Interviewer: The binder covers a patch of strands, an adjoining helix and nearby loops on a RelE/ParE family toxin from a Weeksellaceae type II toxin-antitoxin system.

The target is: MEVLLSSIAKNDIRLLMRVFKAEKERKDKYFLDKLKDTVQQIVKDSMQIGIKNKEMQVIKIENLPVTIHYIFEDNNHLLITAVFKE

The starting minibinder, 81 residues long, is: SKKEALERAKKIVRKLIKLIKGKPISLEDKKEIVKIVKDNYPFLKSLAKKSPKGSEAYYEAMFAIRVGEQFAEQLKEEALQ

Computed backbone of the complex, before any changes:
């Protein structure tokens, strides 16, 4: 499974790293680590359950007010379309 | 109806996602993205406002609005250069 970031998601992540670092030292790294963990869980679930939904989906990052918006473009590509702070 | 509004929002989002795939987005595609959102802006804003935060309808509407706003700003910056 290849994971791709939209230009929107890349900009979202850069902004959120700055926002979280301004809130607390190392919170930007915590955010990035949790983001990576959540994306890995999306991929793991798709491999175990299969890809049944080709529409845009949303998952919340644990312990952060952040949602990941994503879509499976096909069986081998996951596109992260946006990363929004609530 | 709420079901009809959600389905309309999903159709808008599907159009946007086709244009923003993981490759460089052409100037023409950026303009099309902004047009799609602008043409549907009253509907999207109303849906986002009326829908509970965290609902599927809220997320669909907010995605479309934010995508449109980001590319509209990007086009303005490019025009100034």
């Amino acid at each position: 499974m290849e994971v791709l970031l939209s230009s929107i998601a890349k900009n979202d992540i850069r902004l959120l790293m700055r926002v979280f670092k301004a809130e607390k030292e190392r919170k930007d790294k915590y955010f990035l680590d949790k983001l990576k963990d959540t994306v890995q869980q999306i991929v793991k679930d798709s491999m175990q359950i299969g890809i049944k939904n080709k529409e845009m989906q949303v998952i919340k990052i644990e312990n952060l007010p952040v949602t990941i918006h994503y879509i499976f473009e096909d069986n081998n590509h996951l596109l992260i379309t946006a990363v929004f702070k609530e | 109806s709420k079901k009809e509004a959600l389905e309309r929002a999903k159709k808008i989002v599907r159009k946007l996602i086709k244009l923003i795939k993981g490759k460089p987005i052409s100037l023409e595609d950026k303009k099309e993205i902004v047009k799609i959102v602008k043409d549907n802006y009253p509907f999207l804003k109303s849906l986002a406002k009326k829908s509970p935060k965290g609902s599927e309808a809220y997320y669909e509407a907010m995605f479309a609005i934010r995508v449109g706003e980001q590319f509209a700003e990007q086009l303005k910056e490019e025009a100034l250069q």

How should we read the outcomes?

Designer: Every structure and binding effect here is computed, so none is a laboratory measurement.

Interviewer: Take I17V with Q70W. Binder I17 rests on target M56 and I71, while Q70 touches target I8 and hydrogen-bonds to D12.

Designer: The pair is predicted to be harmful. Valine loses target M56, and tryptophan meets I8 and N11 without the D12 bond. Either loss could matter.

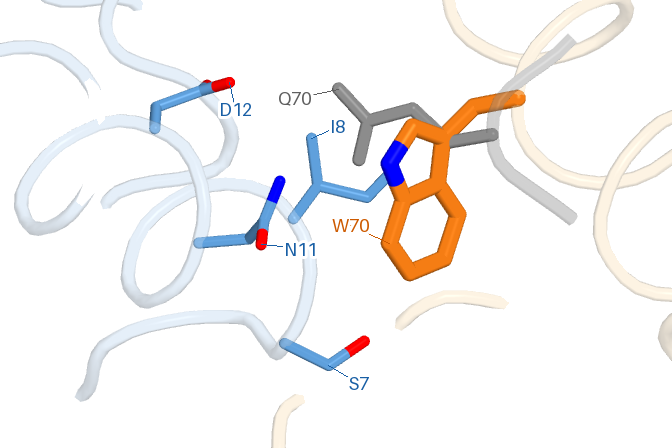
Q70W near target S7, I8, N11 and D12, with the old side chain gray, the new orange and target residues blue. Each close-up shows one of several predicted models, with close polar atoms joined by dashes; the discussion ignores those that don't recur across predictions.

Interviewer: What about Y59I with F63V, in helix 3? Y59 lies against target V58, T67 and H69 and hydrogen-bonds to E86; F63 covers target M56, T81, A82 and F84.

Designer: This mutant is predicted to be very harmful, and cannot be placed reliably. Smaller, branched side chains probably cannot cover the strands as the rings do.

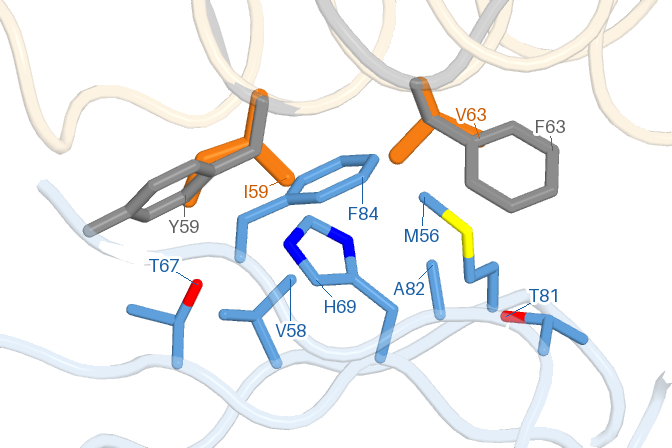
Y59I and F63V overlaid on the earlier pose, with target M56, V58, T67, H69, T81, A82 and F84.

Interviewer: And K10R with R66Y? Binder K10 forms a salt bridge with target E55, and R66 leans on target F84.

Designer: Together they are predicted to be harmful. R10 keeps the bridge, and Y66 contacts target D12 and F84. However, binder Y59 loses target T67 and E86, and F63 loses F84, suggesting that helix 3 sits less well.

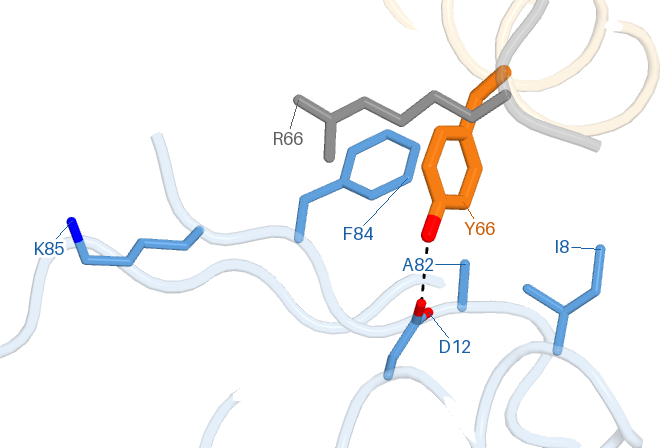
R66Y beside target I8, D12, A82, F84 and K85.

Interviewer: Binder F71 touches target I8. What does F71H do?

Designer: It is predicted to be harmful. Histidine still reaches I8, but its more polar ring probably suits that hydrophobic partner less.

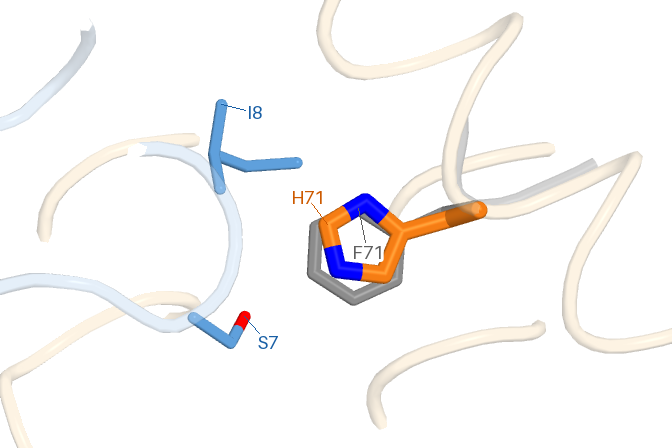
F71H beside target S7 and I8.

Interviewer: In helix 1, V13 contacts target M56 and R14 pairs with target E55. How does V13F with R14N fare?

Designer: The prediction is very harmful, with no dependable binding arrangement. Phenylalanine may crowd M56, and neutral asparagine cannot form a salt bridge, but their effects are not separated.

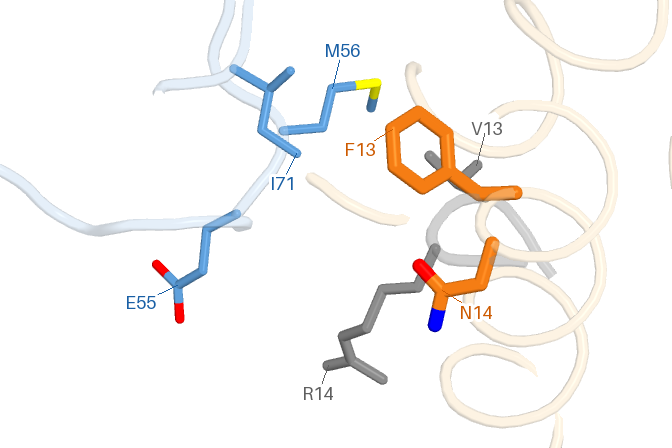
V13F and R14N near target E55, M56 and I71.

Interviewer: How about R66V alone, replacing the arginine against target F84?

Designer: That is predicted to be very harmful, leaving the binder's placement uncertain. Valine is short, uncharged and less suited to helices, any of which might contribute.

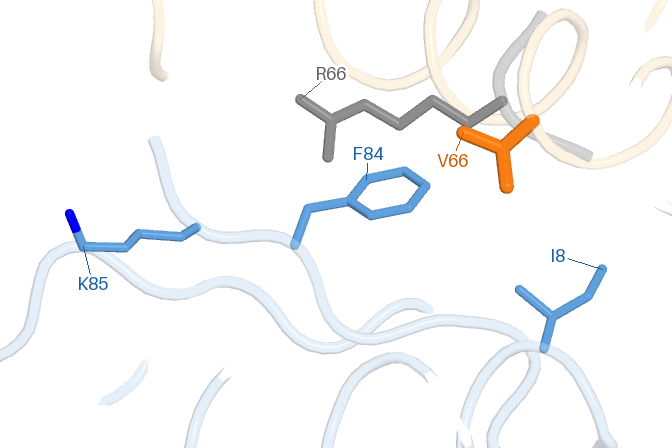
R66V with target I8, F84 and K85.

Interviewer: Suppose that position takes R66K, alongside K21N, where the lysine only grazes target E73 and L79?

Designer: The combination is predicted to be harmless, and the start remains the running best. N21 stays at the fringe. K66 touches target I8 and F84, pairs with D12 and hydrogen-bonds to the V83 backbone, while binder M62 replaces F63 against F84. A long, positive side chain seems to suit position 66.

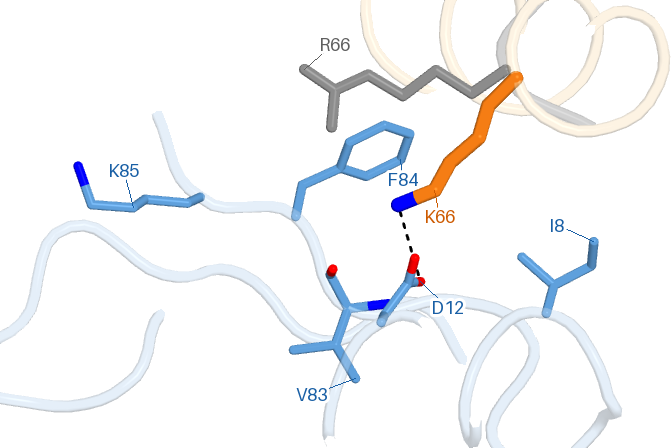
R66K among target I8, D12, V83, F84 and K85.

Interviewer: What of E60W with F63V? E60 just brushes target M56, while F63 spans M56 and the neighbouring strand.

Designer: They are predicted to be very harmful, and no convincing complex emerges. Both mutants containing F63V fare badly, which casts suspicion on it without isolating it.

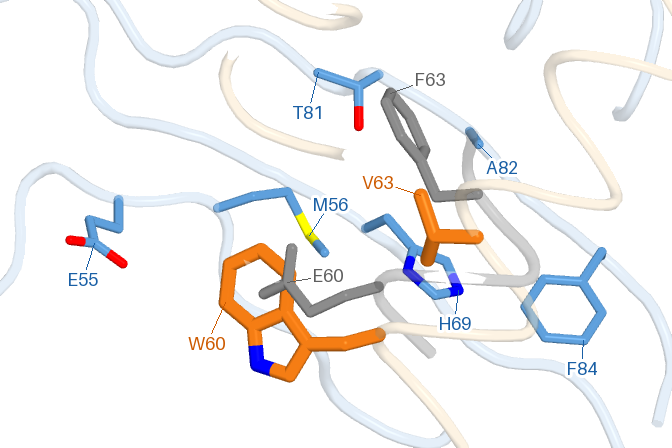
F63V and E60W near target E55, M56, H69, T81, A82 and F84.

Interviewer: Binder K23 sits in a loop without a lasting target contact. What happens with K23E?

Designer: This mutation is predicted to be helpful and enters the running best. Glutamate forms a salt bridge with target K10 and hydrogen-bonds to the S7 backbone, so reversing the charge plausibly turns repulsion into attraction. Binder K21 also engages target E73 and L79, and Q70 bonds to target N11.

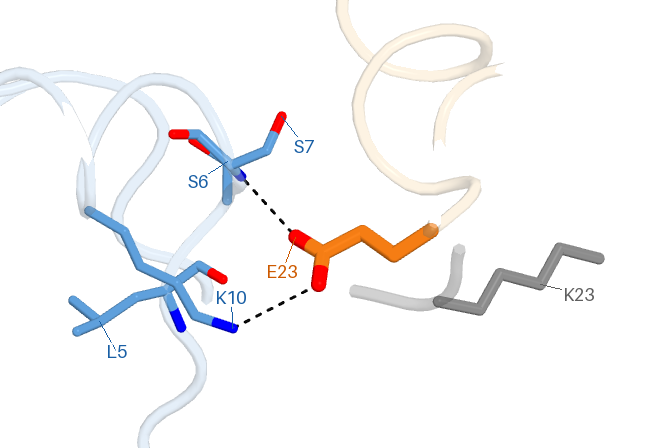
K23E beside target L5, S6, S7 and K10.

Interviewer: On that background, consider E60H with Q70D. E60 skims target M56; Q70 touches target I8 and bonds to N11 and D12.

Designer: The pair is predicted to be helpful, and both carry forward. H60 settles against M56, whereas D70 loses both hydrogen bonds and scarcely reaches I8. Binder Y59 also loses its bond to target E86. The histidine's packing may outweigh these losses, though neither mutation appears alone.

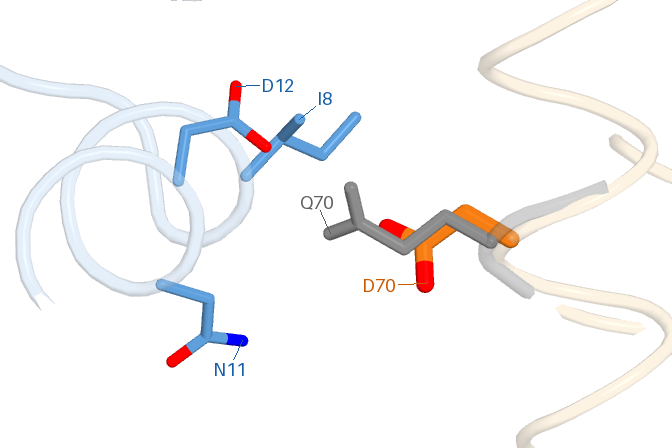
Q70D with target I8, N11 and D12.

Interviewer: Binder K21 now pairs with target E73 and rests on L79. What does K21P do?

Designer: Proline here is predicted to be very harmful. It only brushes target S6 and S7, and binder E23 loses its bond to S7. Besides removing the salt bridge, proline may distort the end of helix 1.

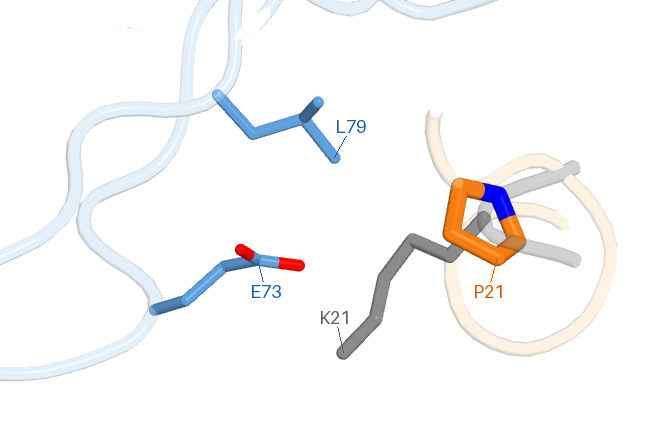
K21P near target E73 and L79.

Interviewer: And K21N alone, at that same E73 and L79 contact?

Designer: It is predicted to be harmful. Asparagine keeps L79 but trades the salt bridge for a hydrogen bond, although binder Y59 regains target E86. Its earlier tolerance may reflect having no bridge to lose then, or compensation by R66K.

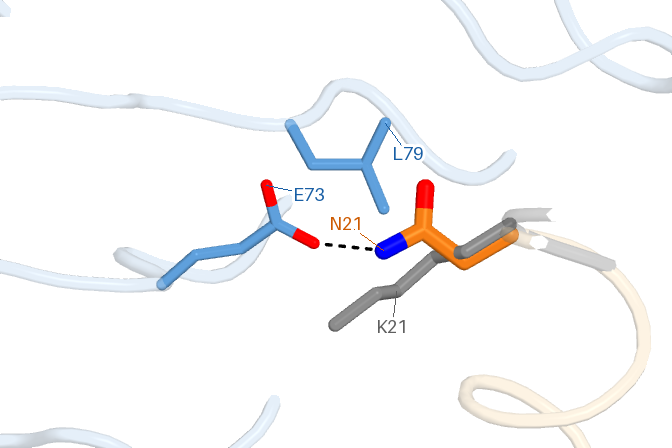
K21N near target E73 and L79.

Interviewer: What about D70Q with F71I? Binder D70 hardly reaches target I8, while F71 lies against it.

Designer: This mutant is predicted to be very helpful and becomes the running best. Q70 again touches I8 and hydrogen-bonds to target N11 and D12, and the new isoleucine keeps I8. Binder I25 gains target S7 and Y59 gains H69, though E23 loses its S7 bond. Glutamine probably adds reach and relieves repulsion from D12, but the isoleucine's share is unknown.

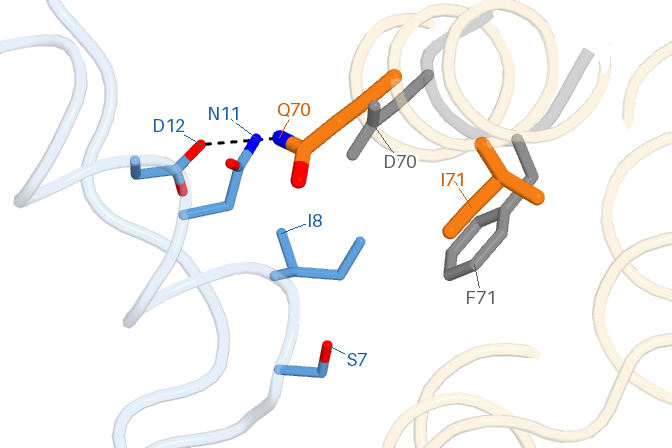
D70Q and F71I beside target S7, I8, N11 and D12.

Interviewer: How does K21R with Y59H compare? K21 holds target E73 and L79, and Y59 covers target V58, T67 and H69.

Designer: These mutations are predicted to be harmless, and neither is kept. Arginine preserves both contacts, salt bridge included. H59 retains only V58, a loss perhaps offset by a new backbone hydrogen bond between binder I20 and target S7.

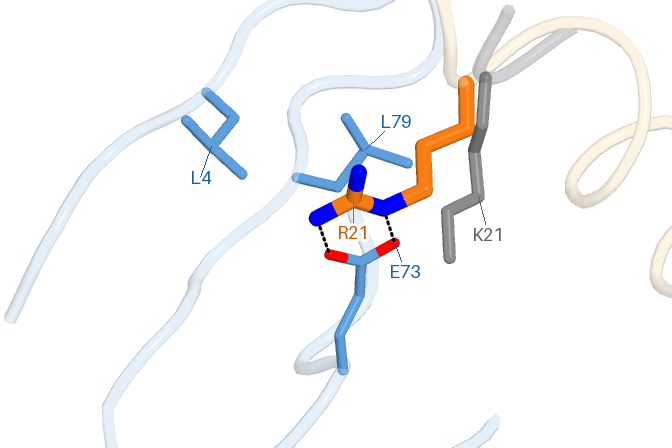
K21R with target L4, E73 and L79.

Interviewer: And I20P with F63A? I20 contacts target S6, I8 and T81; F63 sits among target M56, H69, T81, A82 and F84.

Designer: Together they are predicted to be very harmful. P20 touches target S7, and A63 makes only glancing contacts. The binder shifts, gaining some contacts but losing the salt bridges of its R14 and K21. Lost hydrophobic bulk and helix distortion are both plausible causes.

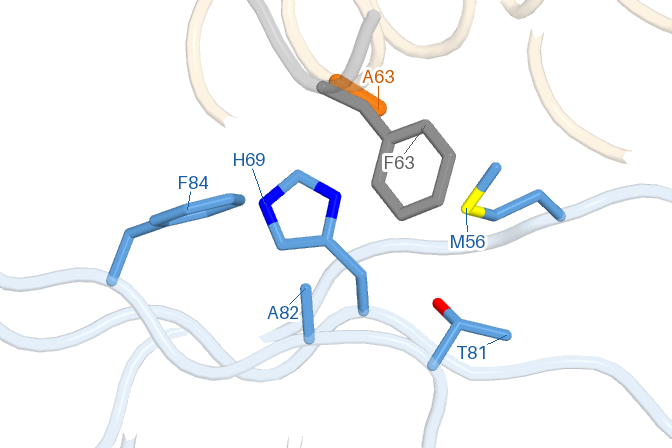
F63A among target M56, H69, T81, A82 and F84.

Interviewer: What about V13D with E23K? V13 rests on target M56, and E23 pairs with target K10.

Designer: The mutant is predicted to be harmful. D13 still touches M56, probably a poor partner for a charge. K23 has no stable contact, although the backbone of binder G22 bonds to target S7. Losing the salt bridge likely contributes, given the earlier K23E result.

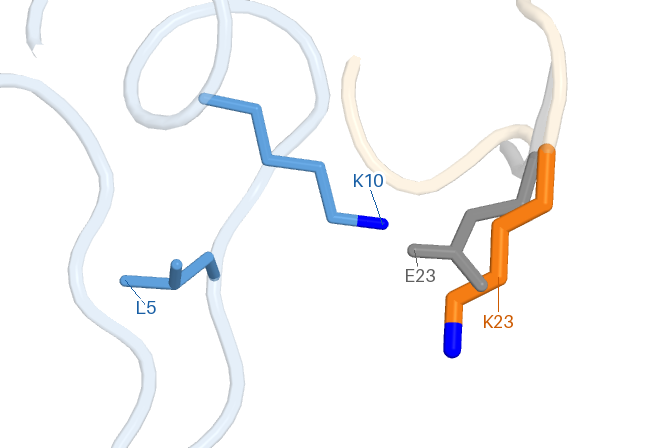
E23K near target L5 and K10.

Interviewer: Which design is best overall?

Designer: The one carrying K23E, E60H and F71I, with Q70 restored, which is predicted to be far better than the start.

Its sequence is: SKKEALERAKKIVRKLIKLIKGEPISLEDKKEIVKIVKDNYPFLKSLAKKSPKGSEAYYHAMFAIRVGEQIAEQLKEEALQ

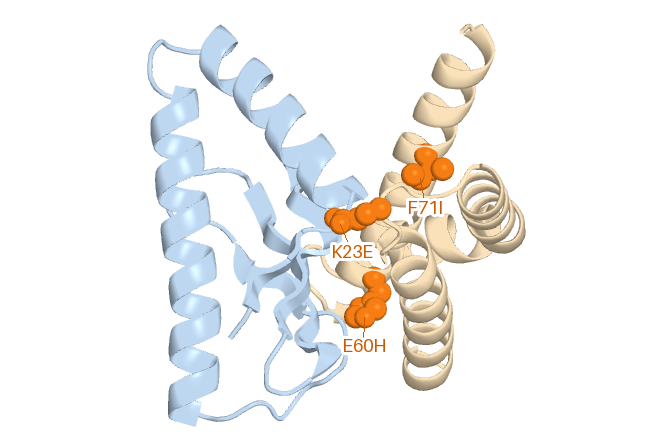
The final complex, with the target pale blue, the binder pale orange and side chains that differ from the start as orange spheres.

Interviewer: So what does this target want from a binder?

Designer: The predictions favor a hydrophobic centre: binder V13, I17, I20 and the F63 ring over target M56 and the strands, with V67 and a nonpolar residue at 71 against target I8. Rings at binder 59 and 60 fit alongside, though that evidence comes from paired mutations.

Around this centre, they favor complementary polar groups: binder R14 facing target E55, lysine or arginine at 21 facing E73, glutamate at 23 facing target K10, and glutamine at 70 reaching N11 and D12. Binder position 66 suits a long, positive side chain against target F84. They disfavor proline late in helix 1, valine at 66, histidine at 71, and mutants that shrink F63 or put bulk or charge at 13.